Tuning a minibinder against a YlxP-like protein

The target is a YlxP-like protein from the Terrabacteria group.

Target sequence: MIVAVLRVELRLAGARSLKDKRRVVQSLLDRARREFRVAAAEVDRQDSWRRATLGFACVSAAADHASQILSRVTGLIERETRVELIDYAIEIL

Starting binder sequence: QNNPIRIRIMGFSDYFKLMTEEVASVEELRKMSPEELKKEFLKFALEKGKERAKEYKLSPGLTEIYLKDAKRAGRIMAKVFKRLLKEQ

This is the structural model for those sequences.
Amino acid sequence: MIVAVLRVELRLAGARSLKDKRRVVQSLLDRARREFRVAAAEVDRQDSWRRATLGFACVSAAADHASQILSRVTGLIERETRVELIDYAIEIL
Amino acid sequence: QNNPIRIRIMGFSDYFKLMTEEVASVEELRKMSPEELKKEFLKFALEKGKERAKEYKLSPGLTEIYLKDAKRAGRIMAKVFKRLLKEQ
């Protein structure tokens, strides 16, 4: 059994309020869950409107499969124009 | 269920730290053109990624993912560093 986790750091230069940031973040979390069937949450910087830290996790039988899922989640985030992906890391536990 | 080595697919901060320790100081990086920075970050991330894949004997599938994400990290390094320089 393989568990993999992804942490991303985002900049939201266009956000005008904490509420505005939370809408963008919730949209990303929902899309990742729906498309990739991953667990997803905002895990840090909840009080910042210009930054967000998101966490994702998945379970698989194979390390390359789990890593591919989370690499694709990273790609979805990278393509989101309302955020800038400024850092990330994937860990296989 | 032996104690497998945790494998970290590195991102920007990981590669940036290694690059500033092994290749060029932040001050030297500030002097590079945008094109030089992009090339050096991508080159370093890919070379380091290949070293890690070999050192840890990653499977072919995991190696492919590792190297794909090393290229992504290099792109992110170039973009983020350039933005920080402009914003000073």
């Amino acid at each position: 059994m393989i568990v993999a986790v992804l942490r991303v750091e985002l900049r939201l230069a266009g956000a005008r309020s904490l509420k505005d940031k939370r809408r963008v973040v919730q949209s990303l979390l929902d899309r990742a869950r729906r498309e990739f069937r991953v667990a997803a949450a905002e895990v840090d910087r909840q009080d910042s409107w210009r930054r967000a830290t998101l966490g994702f996790a998945c379970v698989s039988a194979a390390a390359d499969h789990a890593s591919q899922i989370l690499s694709r989640v990273t790609g979805l985030i990278e393509r989101e124009t309302r955020v800038e992906l400024i850092d990330y890391a994937i860990e296989i536990l | 269920q032996n104690n497998p080595i945790r494998i970290r697919i590195m991102g920007f901060s990981d590669y940036f730290k290694l690059m500033t320790e092994e290749v060029a100081s932040v001050e030297e990086l500030r002097k590079m053109s945008p094109e030089e920075l992009k090339k050096e970050f991508l080159k370093f991330a890919l070379e380091k990624g290949k070293e890690r894949a070999k050192e840890y004997k990653l499977s072919p599938g995991l190696t492919e993912i590792y190297l794909k994400d090393a290229k992504r990290a290099g792109r992110i390094m170039a973009k983020v560093f350039k933005r920080l320089l402009k914003e000073q």

Every structure and binding outcome here comes from prediction, not measurement.

Consider Val23 to Gly in the binder. Is it predicted to raise, lower, or preserve binding to the target?

Prediction: It raises it. Position 23 sits in a loop, and neither valine nor glycine makes steady contact with the target, so the contacts do not explain the gain. Glycine may let the loop turn more easily. This mutant becomes the running best.

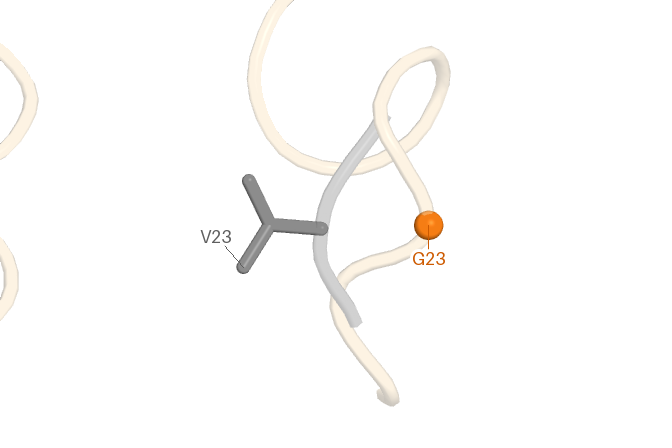
Val23 to Gly, with the old side chain in gray and the new in orange; target residues, blue in these close-ups, are too distant to appear here. Here and below, any dashes link polar atoms that lie close in one sampled model; a bond that most other predictions lack is treated as absent in the text.

Would combining Arg8 to Ile with Arg83 to Glu hurt the binder's modelled grip?

Prediction: Yes, it would weaken binding greatly. On the binder's strand, Arg8 packs against target Glu91 and forms a salt bridge with it, whereas isoleucine only grazes target Ile90 and Glu91. In the binder's fourth helix, Arg83 pairs with target Glu84 but lies near the like charge of target Arg11. Glutamate reverses that arrangement, pairing with Arg11 and crowding Glu84. The lost strand salt bridge is a plausible culprit, though the mutations are not tested separately. Neither is kept.

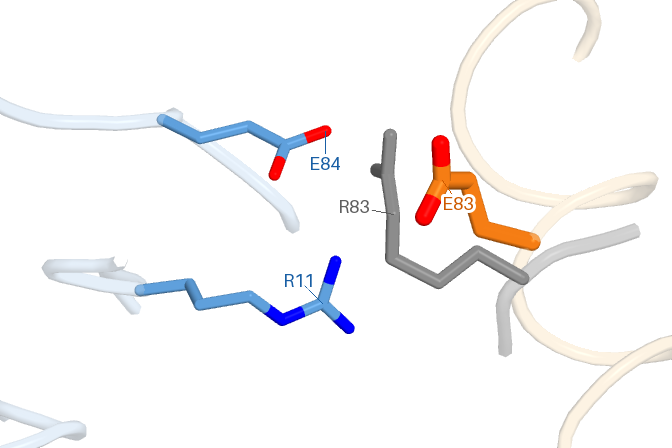
Arg83 to Glu beside target Arg11 and Glu84.

Would Asp69 to Glu help or hurt the predicted interaction?

Prediction: It would help. From the fourth helix, aspartate already hydrogen bonds to target Ser71 and Tyr88 and rests against the tyrosine. Glutamate keeps those contacts and also packs against Ser71, suggesting that its extra carbon suits the distance. Elsewhere, binder Arg8 gains contact with target Ala89, while binder Arg72 gives up a hydrogen bond to the side chain of target Ser71. Glu69 joins the running best.

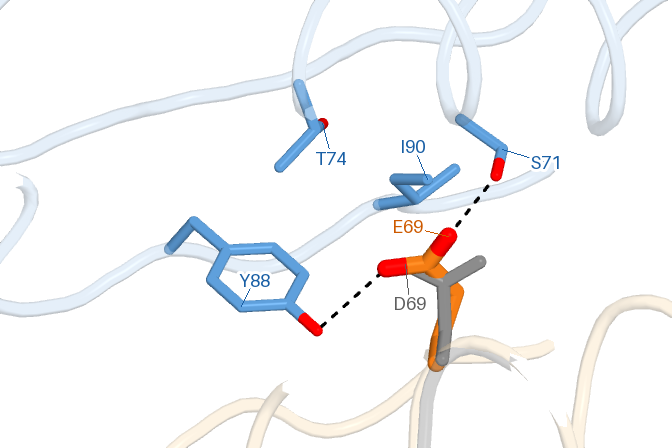
Asp69 to Glu among target Ser71, Thr74, Tyr88 and Ile90.

Is the Ile9 to Val mutant expected to bind less or more avidly than the running best?

Prediction: Less avidly. Both residues pair backbone to backbone with target Ile90 and pack against it. With valine, however, binder Gly11 loses its backbone hydrogen bond to target Tyr88, even as binder Phe12 gains packing against target Asp87. The smaller side chain may shift how the end of the strand settles. Ile9 stays.

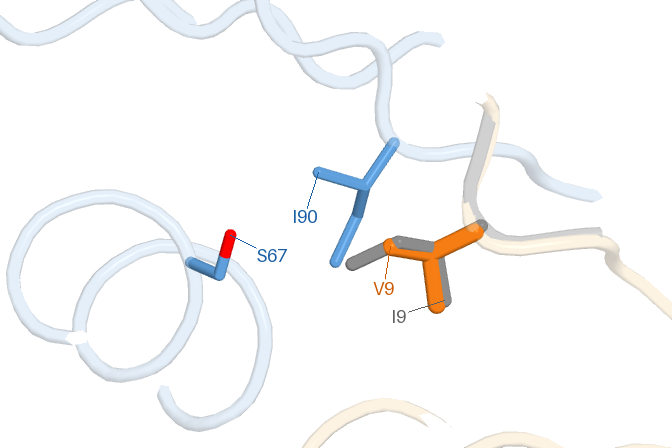
Ile9 to Val near target Ser67 and Ile90.

Consider Ala53 to Thr together with Glu64 to Lys. Does the pair raise, lower, or preserve computed binding?

Prediction: It raises it. Position 53 is in the third helix and position 64 in the fourth, and neither holds a target contact before or after. Binder Arg8 loses its contact with target Ala89, which hardly explains an improvement. Both mutations are carried forward, with no way to divide the credit.

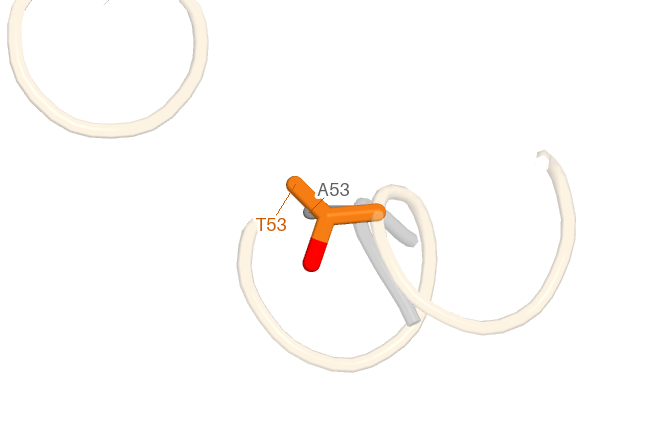
Ala53 to Thr, with no target residue close enough to show.

Would Ala45 to Met hurt the binder's predicted grip?

Prediction: Yes, it would weaken binding. This third-helix position has no steady target contact with either side chain. Still, binder Val80 moves its packing from target Ile86 to Glu84, and binder Phe12 picks up target Asp87. Perhaps the bulkier methionine nudges the binder's helices out of place. The running best keeps Ala45.

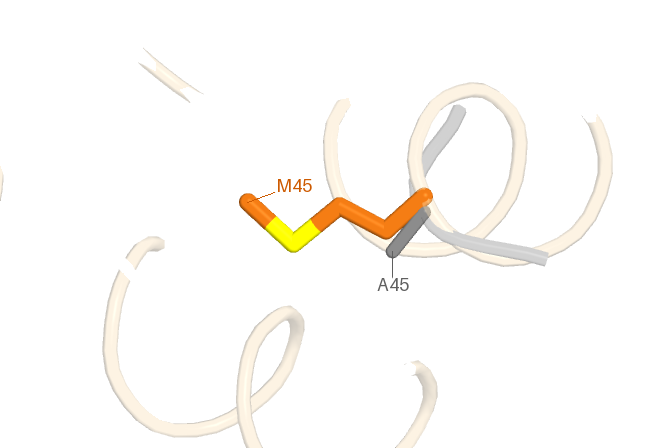
Ala45 to Met, with no target residue nearby.

Would Ala24 to Leu plus Ala45 to Met help or hurt the modelled interaction?

Prediction: They would hurt. Neither loop position 24 nor helix position 45 engages the target in either form, although binder Arg8 regains contact with target Ala89. Since Met45 alone is also unfavorable, the simplest reading is that leucine fails to rescue it. Both are dropped.

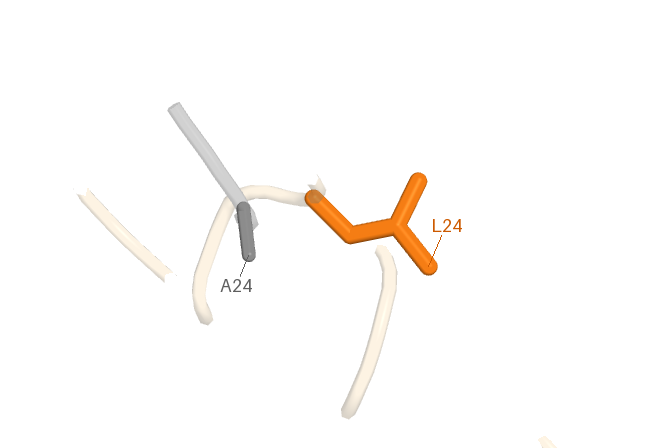
Ala24 to Leu, with the target out of view.

Should the Met19 to Leu mutant be expected to bind less or more avidly than the running best?

Prediction: About equally avidly. One hydrophobic side chain replaces another of similar size in the first helix, and neither has a lasting contact with the target. Met19 remains.

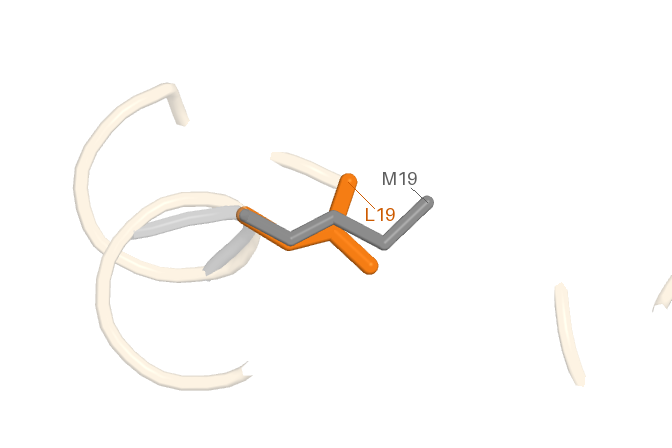
Met19 to Leu, with no target residue within range.

Consider Ile9 to Ser, Gly11 to Tyr and Ser13 to Glu together. Do they raise, lower, or preserve predicted binding?

Prediction: They lower it sharply. Ile9 loses its backbone pairing and packing with target Ile90, leaving a serine that only brushes target Tyr88, Ala89 and Ile90. In the following loop, Tyr11 rests against target Ala89 but lacks glycine's backbone bond to Tyr88. In the first helix, Glu13 retains none of serine's hydrogen bonds to target Asp87. This stretch appears to peel away from the target's strand, though no single mutation can be blamed. None is kept.

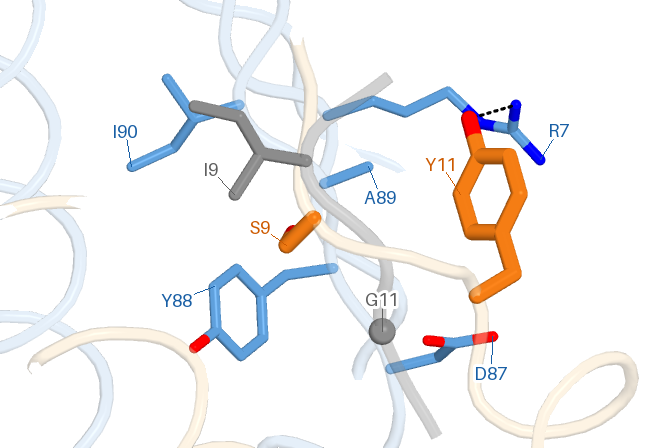
Gly11 to Tyr and Ile9 to Ser near target Arg7, Asp87, Tyr88, Ala89 and Ile90, with the old binder laid onto the new pose.

Would Ala45 to Met with Lys86 to Glu hurt the binder's computed grip?

Prediction: Yes, it would weaken binding severely. Neither position has a steady target contact before or after, yet binder Arg8 stops packing against target Glu91. The drop exceeds that for Met45 alone, which suggests that the charge reversal in the fourth helix adds a cost, at least in this combination. The running best is unchanged.

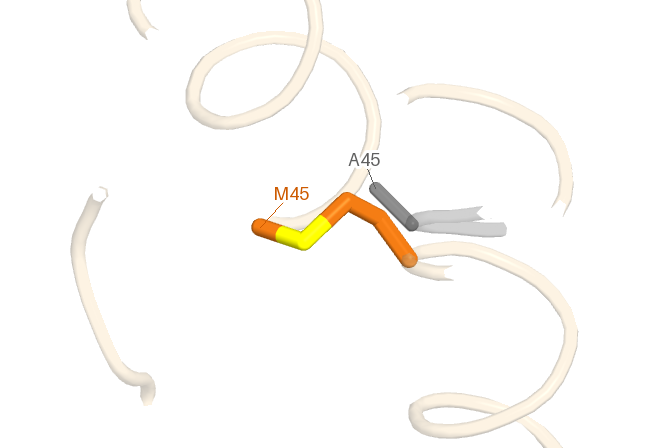
Ala45 to Met in the double mutant, with no target residue close by.

Would Gln1 to Asn help or hurt the predicted interaction?

Prediction: Neither, really. The binder's first residue lies in a loop and forms no steady target contact with either amide side chain. Gln1 stays.

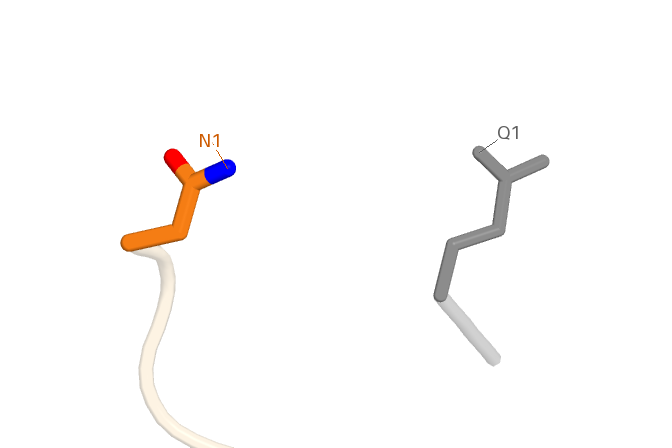
Gln1 to Asn, with the old binder laid onto the new pose and no target residue in range.

Is the Ala73 to Arg mutant modelled to bind less or more avidly than the running best?

Prediction: Far less avidly. Alanine, in the fourth helix, only skims target Tyr88, while arginine packs against it. More contact is not automatically better: a long, charged side chain probably fits poorly where binder Glu69, Arg72 and Ile76 already surround the tyrosine. Ala73 is retained.

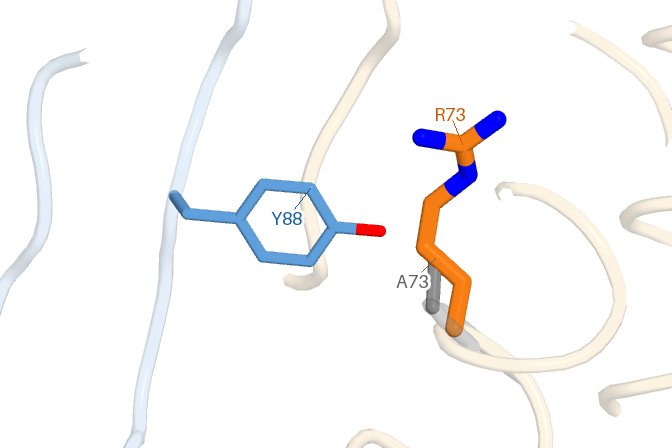
Ala73 to Arg beside target Tyr88.

Consider Glu69 to Ala. Does it raise, lower, or preserve modelled binding?

Prediction: It lowers it. Alanine keeps the backbone hydrogen bond and packing with target Tyr88, but loses glutamate's side-chain hydrogen bonds to target Ser71 and Tyr88 and its packing against Ser71 and Ile90. Binder Leu62 also lets go of target Ala63, and binder Arg72 loses its bond to the Ser71 backbone. The glutamate seems to help seat the whole helix, and it stays.

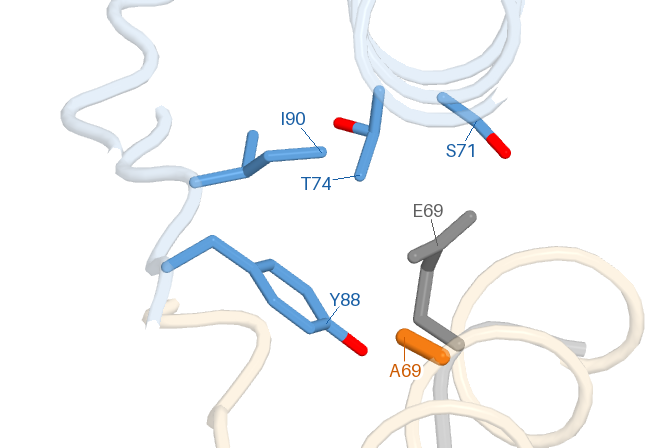
Glu69 to Ala among target Ser71, Thr74, Tyr88 and Ile90.

Would the mutant carrying Arg52 to Lys, Lys57 to Gly and Met77 to Gly hurt the binder's predicted grip?

Prediction: No, it would improve it. These positions lie in the third helix, a loop and the fourth helix, respectively, and none holds a target contact before or after. Binder Glu69 stops packing against target Ile90, so the contacts offer no clear reason for the gain. All three mutations enter the running best as a group.

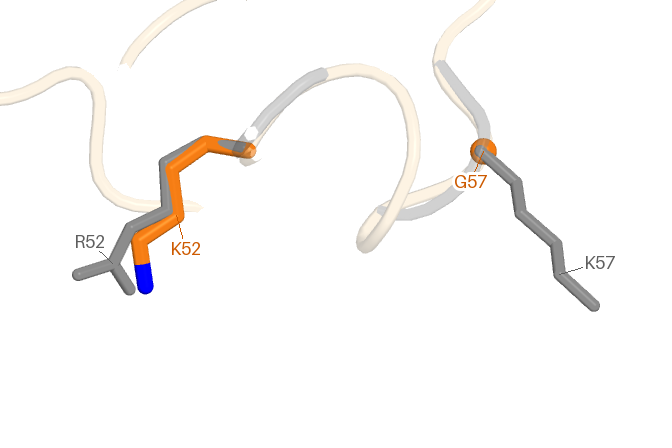
Arg52 to Lys and Lys57 to Gly, with no target residue near enough to draw.

Would Glu69 to Gln help or hurt the computed interaction?

Prediction: It would hurt. Glutamine keeps the hydrogen bond to target Ser71 and adds packing against target Ile90, but its side chain no longer hydrogen bonds to target Tyr88. Binder Ala73 gains a backbone bond to that tyrosine, while binder Ile65 loses contact with target Asp64. Length alone seems insufficient, probably because a carboxylate accepts a hydrogen bond from the tyrosine hydroxyl better than an amide does. Glu69 remains.

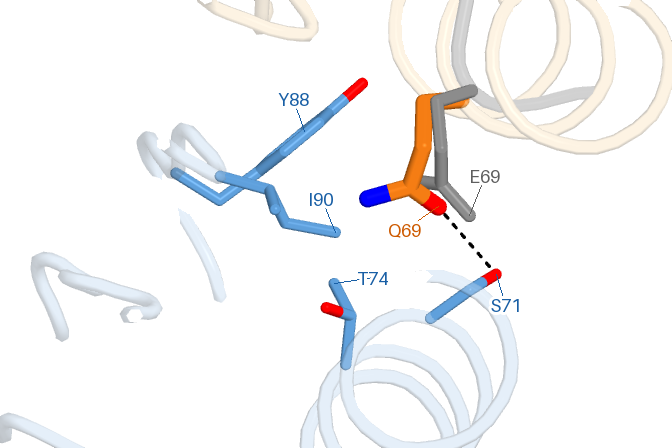
Glu69 to Gln among target Ser71, Thr74, Tyr88 and Ile90.

Is the Arg72 to Met mutant expected to bind less or more avidly than the running best?

Prediction: Less avidly. From the fourth helix, arginine forms a salt bridge with target Glu78, hydrogen bonds to the backbone of target Ser71 and lies against target Thr74, Glu78 and Tyr88. Methionine preserves only the packing with Glu78 and Tyr88, suggesting that arginine's charged tip matters here. Arg72 stays.

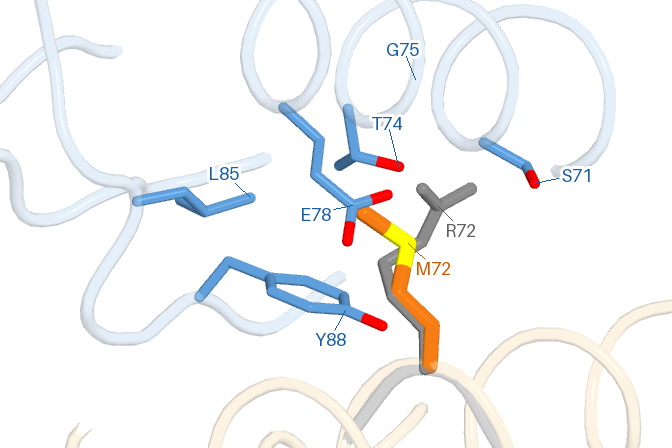
Arg72 to Met among target Ser71, Thr74, Gly75, Glu78, Leu85 and Tyr88.

The best design overall carries Val23 to Gly, Arg52 to Lys, Ala53 to Thr, Lys57 to Gly, Glu64 to Lys, Asp69 to Glu and Met77 to Gly. It is predicted to bind far better than the starting binder, with a confidently modelled interface.

Final binder sequence: QNNPIRIRIMGFSDYFKLMTEEGASVEELRKMSPEELKKEFLKFALEKGKEKTKEYGLSPGLTKIYLKEAKRAGRIGAKVFKRLLKEQ

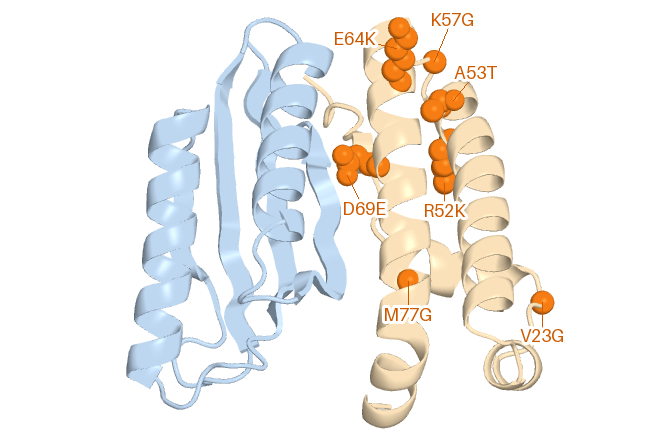
The final complex, with the target in pale blue, the binder in pale orange and side chains that differ from the start as orange spheres.

For this target, the predictions favor a binder that pairs with the strand running from target Asp87 to Ile92. Binder Ile7, Ile9 and Gly11 supply the backbone pairing, Arg8 offers a positive charge to target Glu91, and the small, polar Ser13 bonds to target Asp87. At position 9, isoleucine fares better than the smaller valine.

They also favor a helix laid alongside that strand. Binder position 69 does best with glutamate, which bonds to both target Ser71 and Tyr88, ahead of aspartate, glutamine or alanine. Binder Arg72 and Arg75 meet target Glu78, and binder Arg83 meets target Glu84, while the binder's Leu62, Ile65, Ile76 and Val80 provide hydrophobic packing.

The predictions argue against disrupting the strand pairing, removing the charge at binder position 72, or replacing the small Ala73 with arginine or Ala45 with methionine. Mutants that include glutamate at binder position 83 or 86 also fare poorly, though neither change is tested alone. Most of the retained mutations make no steady target contact, so positions away from the interface are worth exploring too.